# A minibinder at the surface of a CHRD domain

The target was a CHRD domain-containing protein from Cytophagales, possibly a single domain of it: MKRFSTMLLLAGLIATTACNNDDKDNTPTVMQASATLNGSQEVPANSSAATGTMTGTYDKGTRTLTYTVTYQGFTPAAGHIHQAAPGQNGGVIVPFSSVASSPIKGSATLTEADAASLMAGNTYVNLHSSTYPNGEIRGNITLK

The starting design was a 92-residue minibinder: DPLKQLARDARHAFVDGEFPGVTDREARRMRRAIRAILRGRRIRRSLRRIIRILERIRRRARRRGDAPAVAIATYWLRAFRAALEGRDFSIR

This is the structural model for those sequences.
């Protein structure tokens, strides 16, 4: 039994359903950001005993990320938020202006592309030192 | 471009930020050198200027016992010296 008319009706129905429902975003406007920083998350991993924590907020309406980063057990020399999937290294999207004392505090307005990476779980905090110039402790940023 | 990224990050850390012990003259001269790098002009001369400023900053930080400032200046000196010498200086 081969009837082309039935398949055309199904295709039309699928198109109308897809257009009406998929674009509505019901997540909160302001989300909570966090990361746990250690040497085992570096790429390649290191054996540093240093630790840290990032907390913050992300406002989707303004694409503004605020952050507070604490650390102990080392002297950081530079710090950033980078864009890459976990287990990969990527470029800087937010440089920290001061790492001279804990906590490191700041905010940044993200581009649409960097905001999409943050929302996808593809951003990380990295703290560099003279001993570990490519990073002593690292943590992936999660939103909830 | 890794060199332009290094220059922008240094501007953020030493010129636009509140890094301890940077004089107004040093900040102006560093900003000028960074601007030249971002425009692809006088690259080696600008790198040498940034390195000399960072060496003075580190020397003063050592004299006042500011270990965090010494560590920060040392990190940036390594990166800019690598750039001047054609070695890997990419920020990860």
């Amino acid at each position: 039994m081969k009837r082309f008319s039935t398949m055309l009706l199904l295709a039309g129905l699928i198109a109308t359903t897809a257009c009406n429902n998929d674009d509505k975003d019901n997540t909160p406007t302001v989300m909570q950001a966090s990361a746990t920083l250690n040497g085992s998350q570096e790429v390649p991993a290191n054996s540093s005993a240093a630790t840290g924590t990032m907390t913050g907020t992300y406002d989707k309406g303004t694409r503004t990320l605020t952050y507070t980063v604490t650390y102990q057990g080392f002297t950081p020399a530079a710090g950033h938020i980078h864009q890459a999937a976990p287990g990969q290294n990527g470029g800087v999207i937010v440089p920290f202006s001061s790492v001279a004392s804990s906590p490191i505090k700041g905010s940044a307005t993200l581009t649409e592309a960097d905001a999409a990476s943050l929302m996808a779980g593809n951003t990380y905090v990295n703290l560099h030192s003279s001993t570990y110039p490519n990073g002593e402790i690292r943590g992936n940023i999660t939103l909830k | 471009d890794p060199l332009k990224q290094l220059a922008r990050d240094a501007r953020h850390a030493f010129v636009d930020g509140e890094f301890p012990g940077v004089t107004d003259r040093e900040a102006r001269r560093m900003r000028r050198a960074i601007r030249a790098i971002l425009r692809g002009r006088r690259i080696r001369r600008s790198l040498r200027r940034i390195i000399r400023i960072l060496e003075r900053i580190r020397r003063r930080a050592r004299r006042r016992g500011d270990a965090p400032a010494v560590a920060i200046a040392t990190y940036w000196l390594r990166a800019f010296r690598a750039a001047l010498e054609g070695r890997d200086f990419s920020i990860r």

The target site combined strand residues, including Ala77, Ala78, His80, Asn126 and His128, with loops bearing Val92, Ser97, Ser130 and Pro133. The binder met it with helix 1, helix 4 and its C-terminal loop. All structures were computed, and effects on binding were judged by a model's score for the interface, not by measurement. Each mutant was compared with the parent sequence, the best design up to that point.

## Helix 4 and the surrounding scaffold

Substituting binder Arg78 to Ile, in helix 4, was predicted to destabilize the complex. Arginine had lain against target Pro133, and the mutant could not be placed reliably. The shorter, branched side chain may have served this starting arrangement less well.

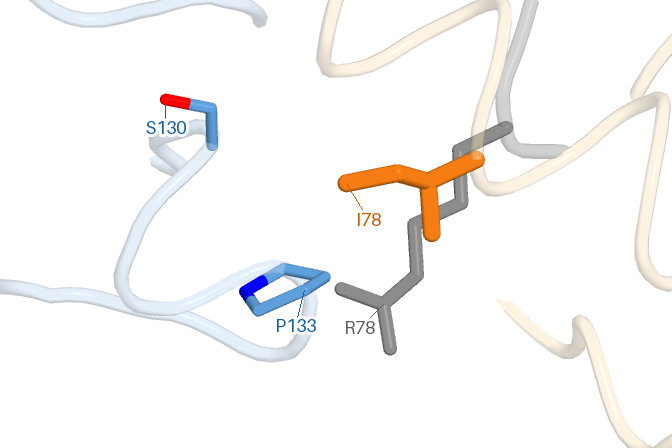
Binder Arg78 to Ile beside target Ser130 and Pro133, with the old side chain gray, the new one orange and target residues blue. These views use one predicted model apiece and draw its polar contacts as dashes; the text counts only contacts that most of the models share.

A mutant combining binder Val22 to Met, Glu26 to Asp and Trp76 to Phe underperformed in silico. Val22, in a loop, and Glu26, in helix 2, had no consistent target partner, while Trp76 in helix 4 grazed target Ala77 and Ala78. The binding mode became uncertain, and no single substitution could be blamed.

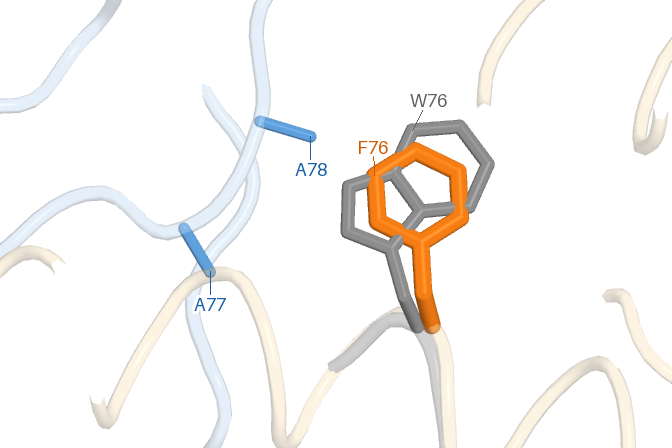
Binder Trp76 to Phe near target Ala77 and Ala78, overlaid on the parent's pose.

## Helix 1 and the adjoining loops

Binder Gln5 to Asn was inferior by the score. This helix 1 glutamine had only brushed target Val92, yet keeping the amide while removing one methylene left no dependable pose. Lost reach or asparagine's lower helix propensity may have mattered.

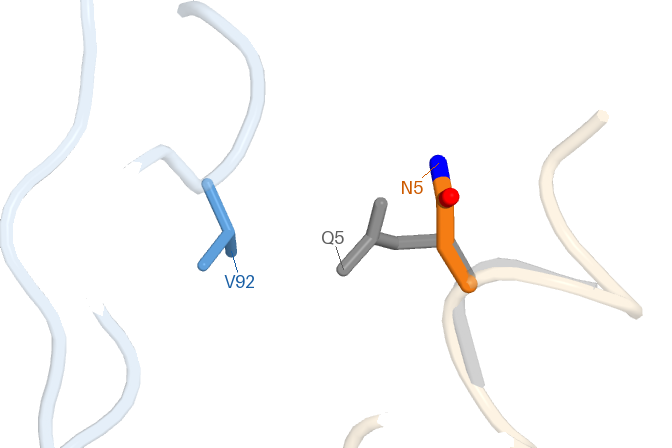
Binder Gln5 to Asn near target Val92, overlaid on the parent's pose.

Together, binder Asp9 to Asn, Ala13 to Trp and Ile91 to Leu were predicted to destabilize the complex. In helix 1, Asp9 had lightly touched target His80, Val92 and Pro95, and Ala13 had skirted target Ser97. Ile91, in the terminal loop, had rested on target Val92. With charge, bulk and branching all altered, the mutant's uncertain placement had no single identifiable cause.

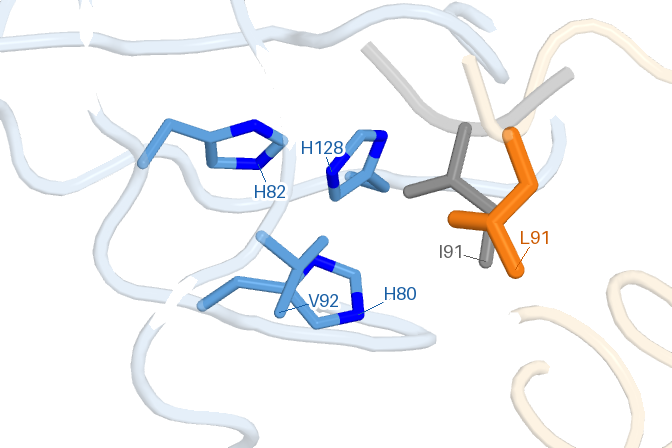
Binder Ile91 to Leu among target His80, His82, Val92 and His128, overlaid on the parent's pose.

The combination of binder Gly17 to Asp, Phe19 to Pro and Ala79 to Met was superior by the score and became the parent sequence. Gly17 in helix 1 had scarcely reached target Ser97, whereas aspartate packed against it and formed a hydrogen bond, a natural pairing of carboxylate and hydroxyl. Loop position 19 and helix 4 position 79 had no persistent target contact before or after. The new bond was a plausible contributor, but its effect was not isolated.

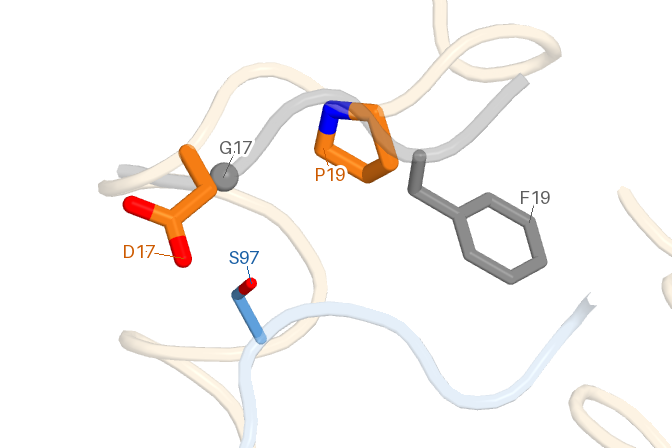
Binder Gly17 to Asp and Phe19 to Pro, with target Ser97.

Binder Pro2 to Glu outperformed its parent in silico and was retained. Neither residue engaged the target consistently, so contacts did not explain the gain. Glutamate near the start of helix 1 may have complemented the helix dipole.

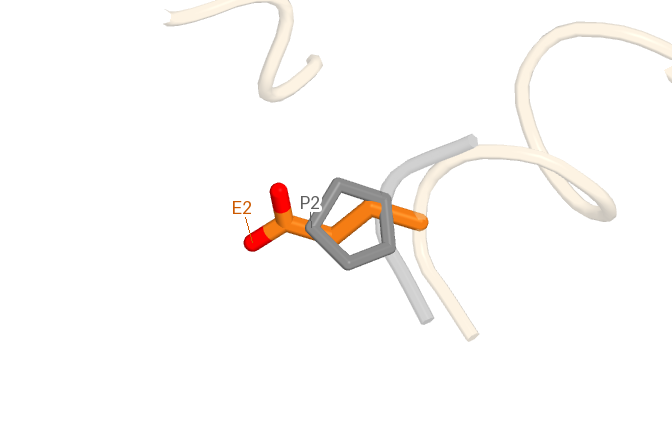
Binder Pro2 to Glu, with no target residue near enough to draw.

## The faces opposite target Pro133 and His80

Binder Arg78 to Ile, tried again in this parent, was predicted to stabilize the complex and was carried forward. Arginine had touched only target Pro133, while isoleucine met both that nonpolar ring and target Ser130. Binder Thr74 also gained Ser130, while binder Pro68, Ile72 and Ile91 lost target Ala100, Val99 and His80, respectively. The reversal suggested that isoleucine's value depended on the intervening substitutions.

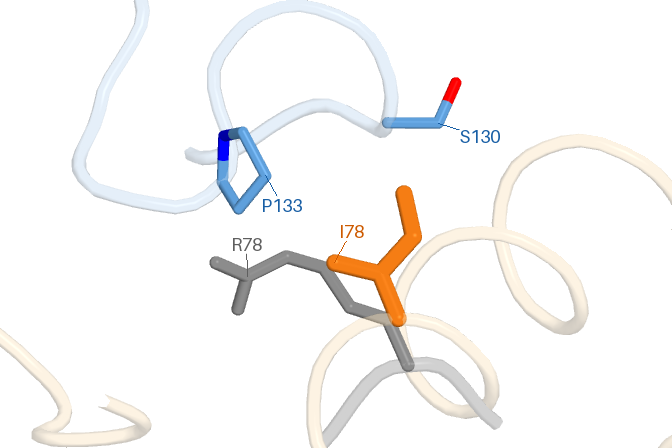
Binder Arg78 to Ile beside target Ser130 and Pro133.

Binder Asp9 to Trp was essentially equivalent by the score and was not kept. Aspartate's hydrogen bond to target His80 gave way to indole packing on target Val92 and Pro95, and binder Pro68 regained target Ala100. Nonpolar contact apparently offset the lost polar one.

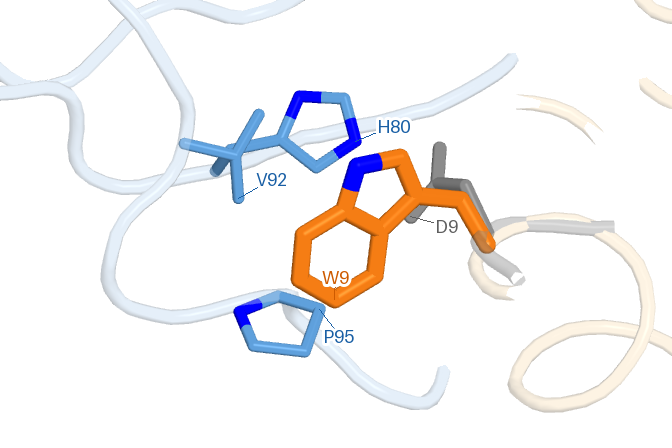
Binder Asp9 to Trp among target His80, Val92 and Pro95.

Binder Arg92 to Gln was predicted to destabilize the complex severely. This C-terminal arginine had lain against target Asn89 and Asn134, with backbone hydrogen bonds to target Asn126 and His128. Glutamine offered the same backbone, yet the mutant had no well-defined pose, suggesting that the long, charged side chain helped seat the terminus.

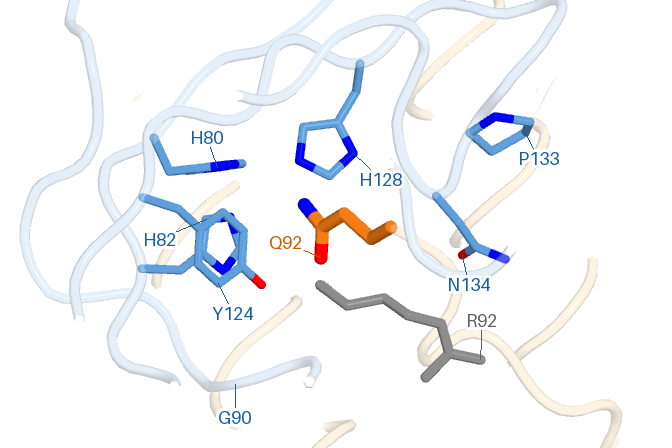
Binder Arg92 to Gln near target His80, His82, Tyr124, His128 and Asn134, overlaid on the parent's pose.

## Along helix 4

Binder Ala67 to Leu performed much like its parent in silico and was set aside. Alanine had just reached target Thr75, and leucine found no lasting partner. The added bulk seemed to lie outside the working interface.

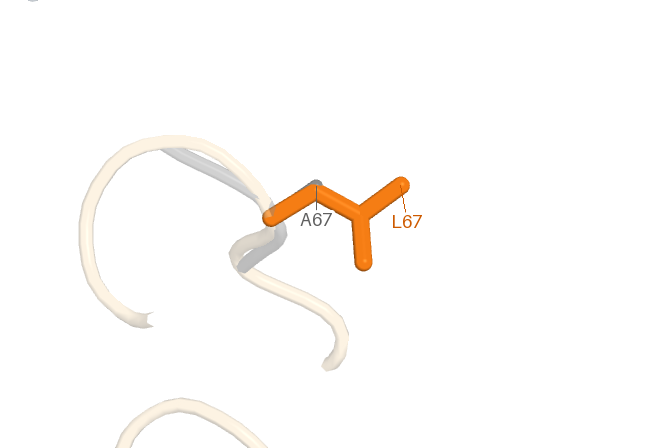
Binder Ala67 to Leu, with no target residue near enough to draw.

Binder Met79 to Ile was inferior by the score. Methionine's slight contact with target Pro133 vanished, as did the hydrogen bond from binder Asp9 to target His80. A β-branched residue here may have disturbed how the helices sat on the target.

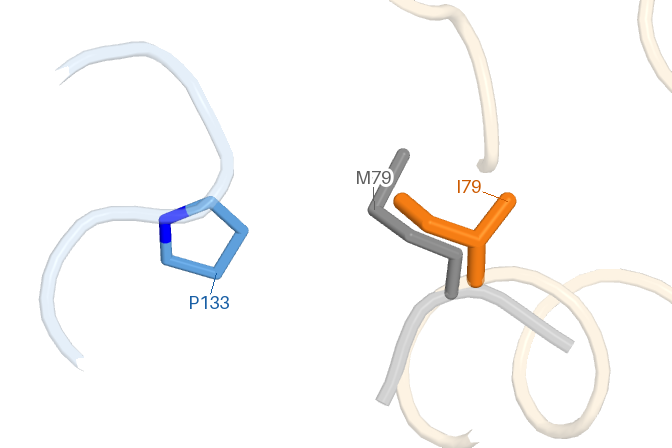
Binder Met79 to Ile near target Pro133.

Binder Trp76 to Phe, now on its own, was predicted to stabilize the complex greatly and entered the parent sequence. Tryptophan had only skimmed target Ala77, but phenylalanine packed against it. Binder Gln5 gained target Val92, Asp9 gained target Ala78, and Asp17 formed a hydrogen bond to target Ser98. Binder His12, Ile78 and Ile91 gave up target Pro95, Ser130 and Val92, respectively. The smaller ring probably let the binder settle differently, a benefit that the earlier triple mutant's background or companion substitutions may have masked.

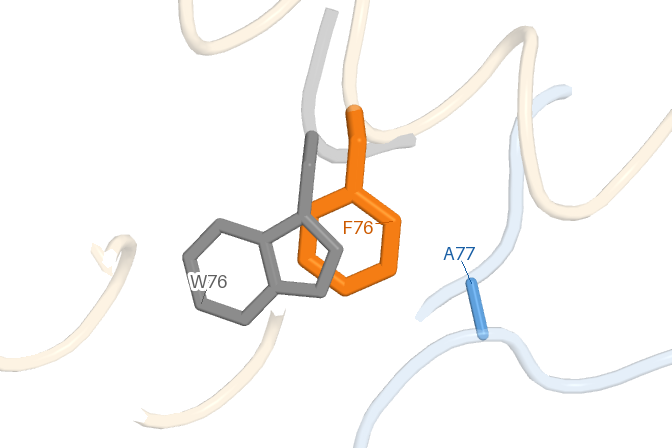
Binder Trp76 to Phe beside target Ala77.

Binder Tyr75 to Leu was far inferior by the score. Tyrosine had spanned target Ala77, Ala78, His128, Ser129, Ser130 and Pro133, and without it the model found no convincing arrangement. Leucine presumably lacked the reach and flat surface to cover this partly polar patch.

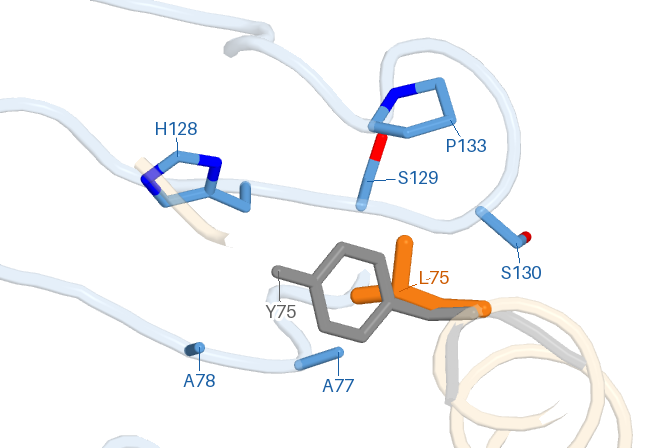
Binder Tyr75 to Leu among target Ala77, Ala78, His128, Ser129, Ser130 and Pro133, overlaid on the parent's pose.

## Helix 1 and its surroundings

Binder Asp9 to Leu underperformed badly in silico. Aspartate had packed against target Ala78 and His80 and hydrogen-bonded to the histidine, while the mutant's placement was unresolved. Leucine could not form that bond and perhaps lacked the broad surface with which tryptophan had compensated in an earlier parent.

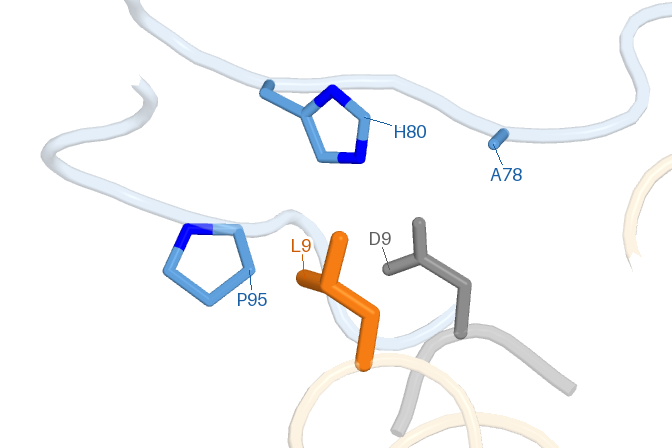
Binder Asp9 to Leu near target Ala78, His80 and Pro95, overlaid on the parent's pose.

Binder Ala13 to Thr, Glu18 to Asp and Arg39 to Ala were jointly predicted to destabilize the complex sharply. These positions, in helix 1, the following loop and helix 2, had no regular target contacts. The interface therefore did not explain why a reliable pose was lost, although an effect on the binder's fold was possible.

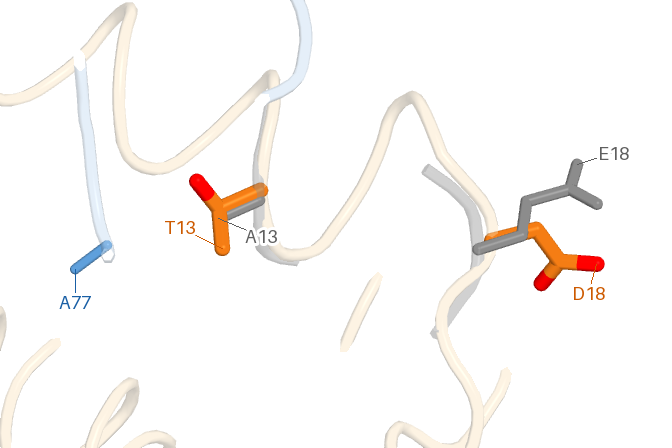
Binder Ala13 to Thr and Glu18 to Asp with target Ala77, overlaid on the parent's pose.

Binder Asp9 to Glu underperformed in silico. Glutamate preserved the hydrogen bond and packing with target His80 but exchanged target Ala78 for Pro95. Binder Ile91 regained target Val92, while binder Gln5 lost it, Asp17 lost its bond to target Ser98, and Ile72 lost target Thr75. The extra methylene may have nudged helix 1 out of position.

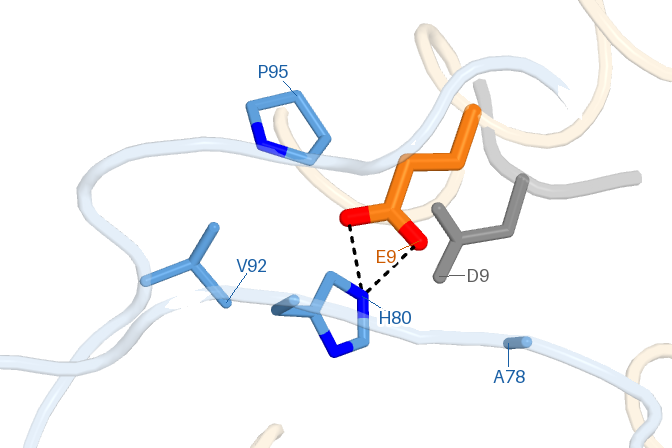
Binder Asp9 to Glu among target Ala78, His80, Val92 and Pro95.

## The assembled interface

The best design carried Pro2 to Glu, Gly17 to Asp, Phe19 to Pro, Trp76 to Phe, Arg78 to Ile and Ala79 to Met. It was far superior to the start by the score, and its interface was predicted with confidence.

Its sequence was: DELKQLARDARHAFVDDEPPGVTDREARRMRRAIRAILRGRRIRRSLRRIIRILERIRRRARRRGDAPAVAIATYFLIMFRAALEGRDFSIR

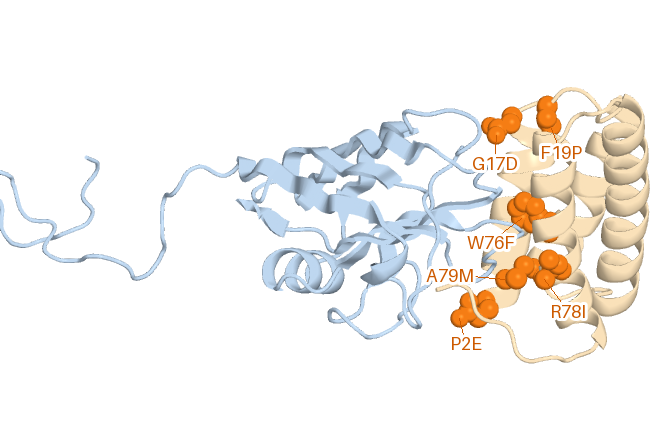
The final complex, with the target pale blue, the binder pale orange and side chains differing from the start as orange spheres.

The predictions favored two aromatic residues on binder helix 4: Tyr75 across the target patch from Ala77 to Pro133, and Phe76, in preference to tryptophan, on target Ala77. Binder Ala71, Ile72 and Thr74 added packing around them. On helix 1, they favored a short carboxylate at position 9 for target His80, supported by Gln5 on target Val92, His12 on target Ser97 and Asp17 bonding to target Ser98. At the binder's C-terminus, they favored the long, charged Arg92 against target Asn89 and Asn134.

They argued against leucine at binder positions 9 and 75, glutamate at 9, shorter side chains at 5 and 92, and isoleucine at 79. Isoleucine at binder position 78 was favored only after other changes, so each preference was best read in the context of its parent sequence.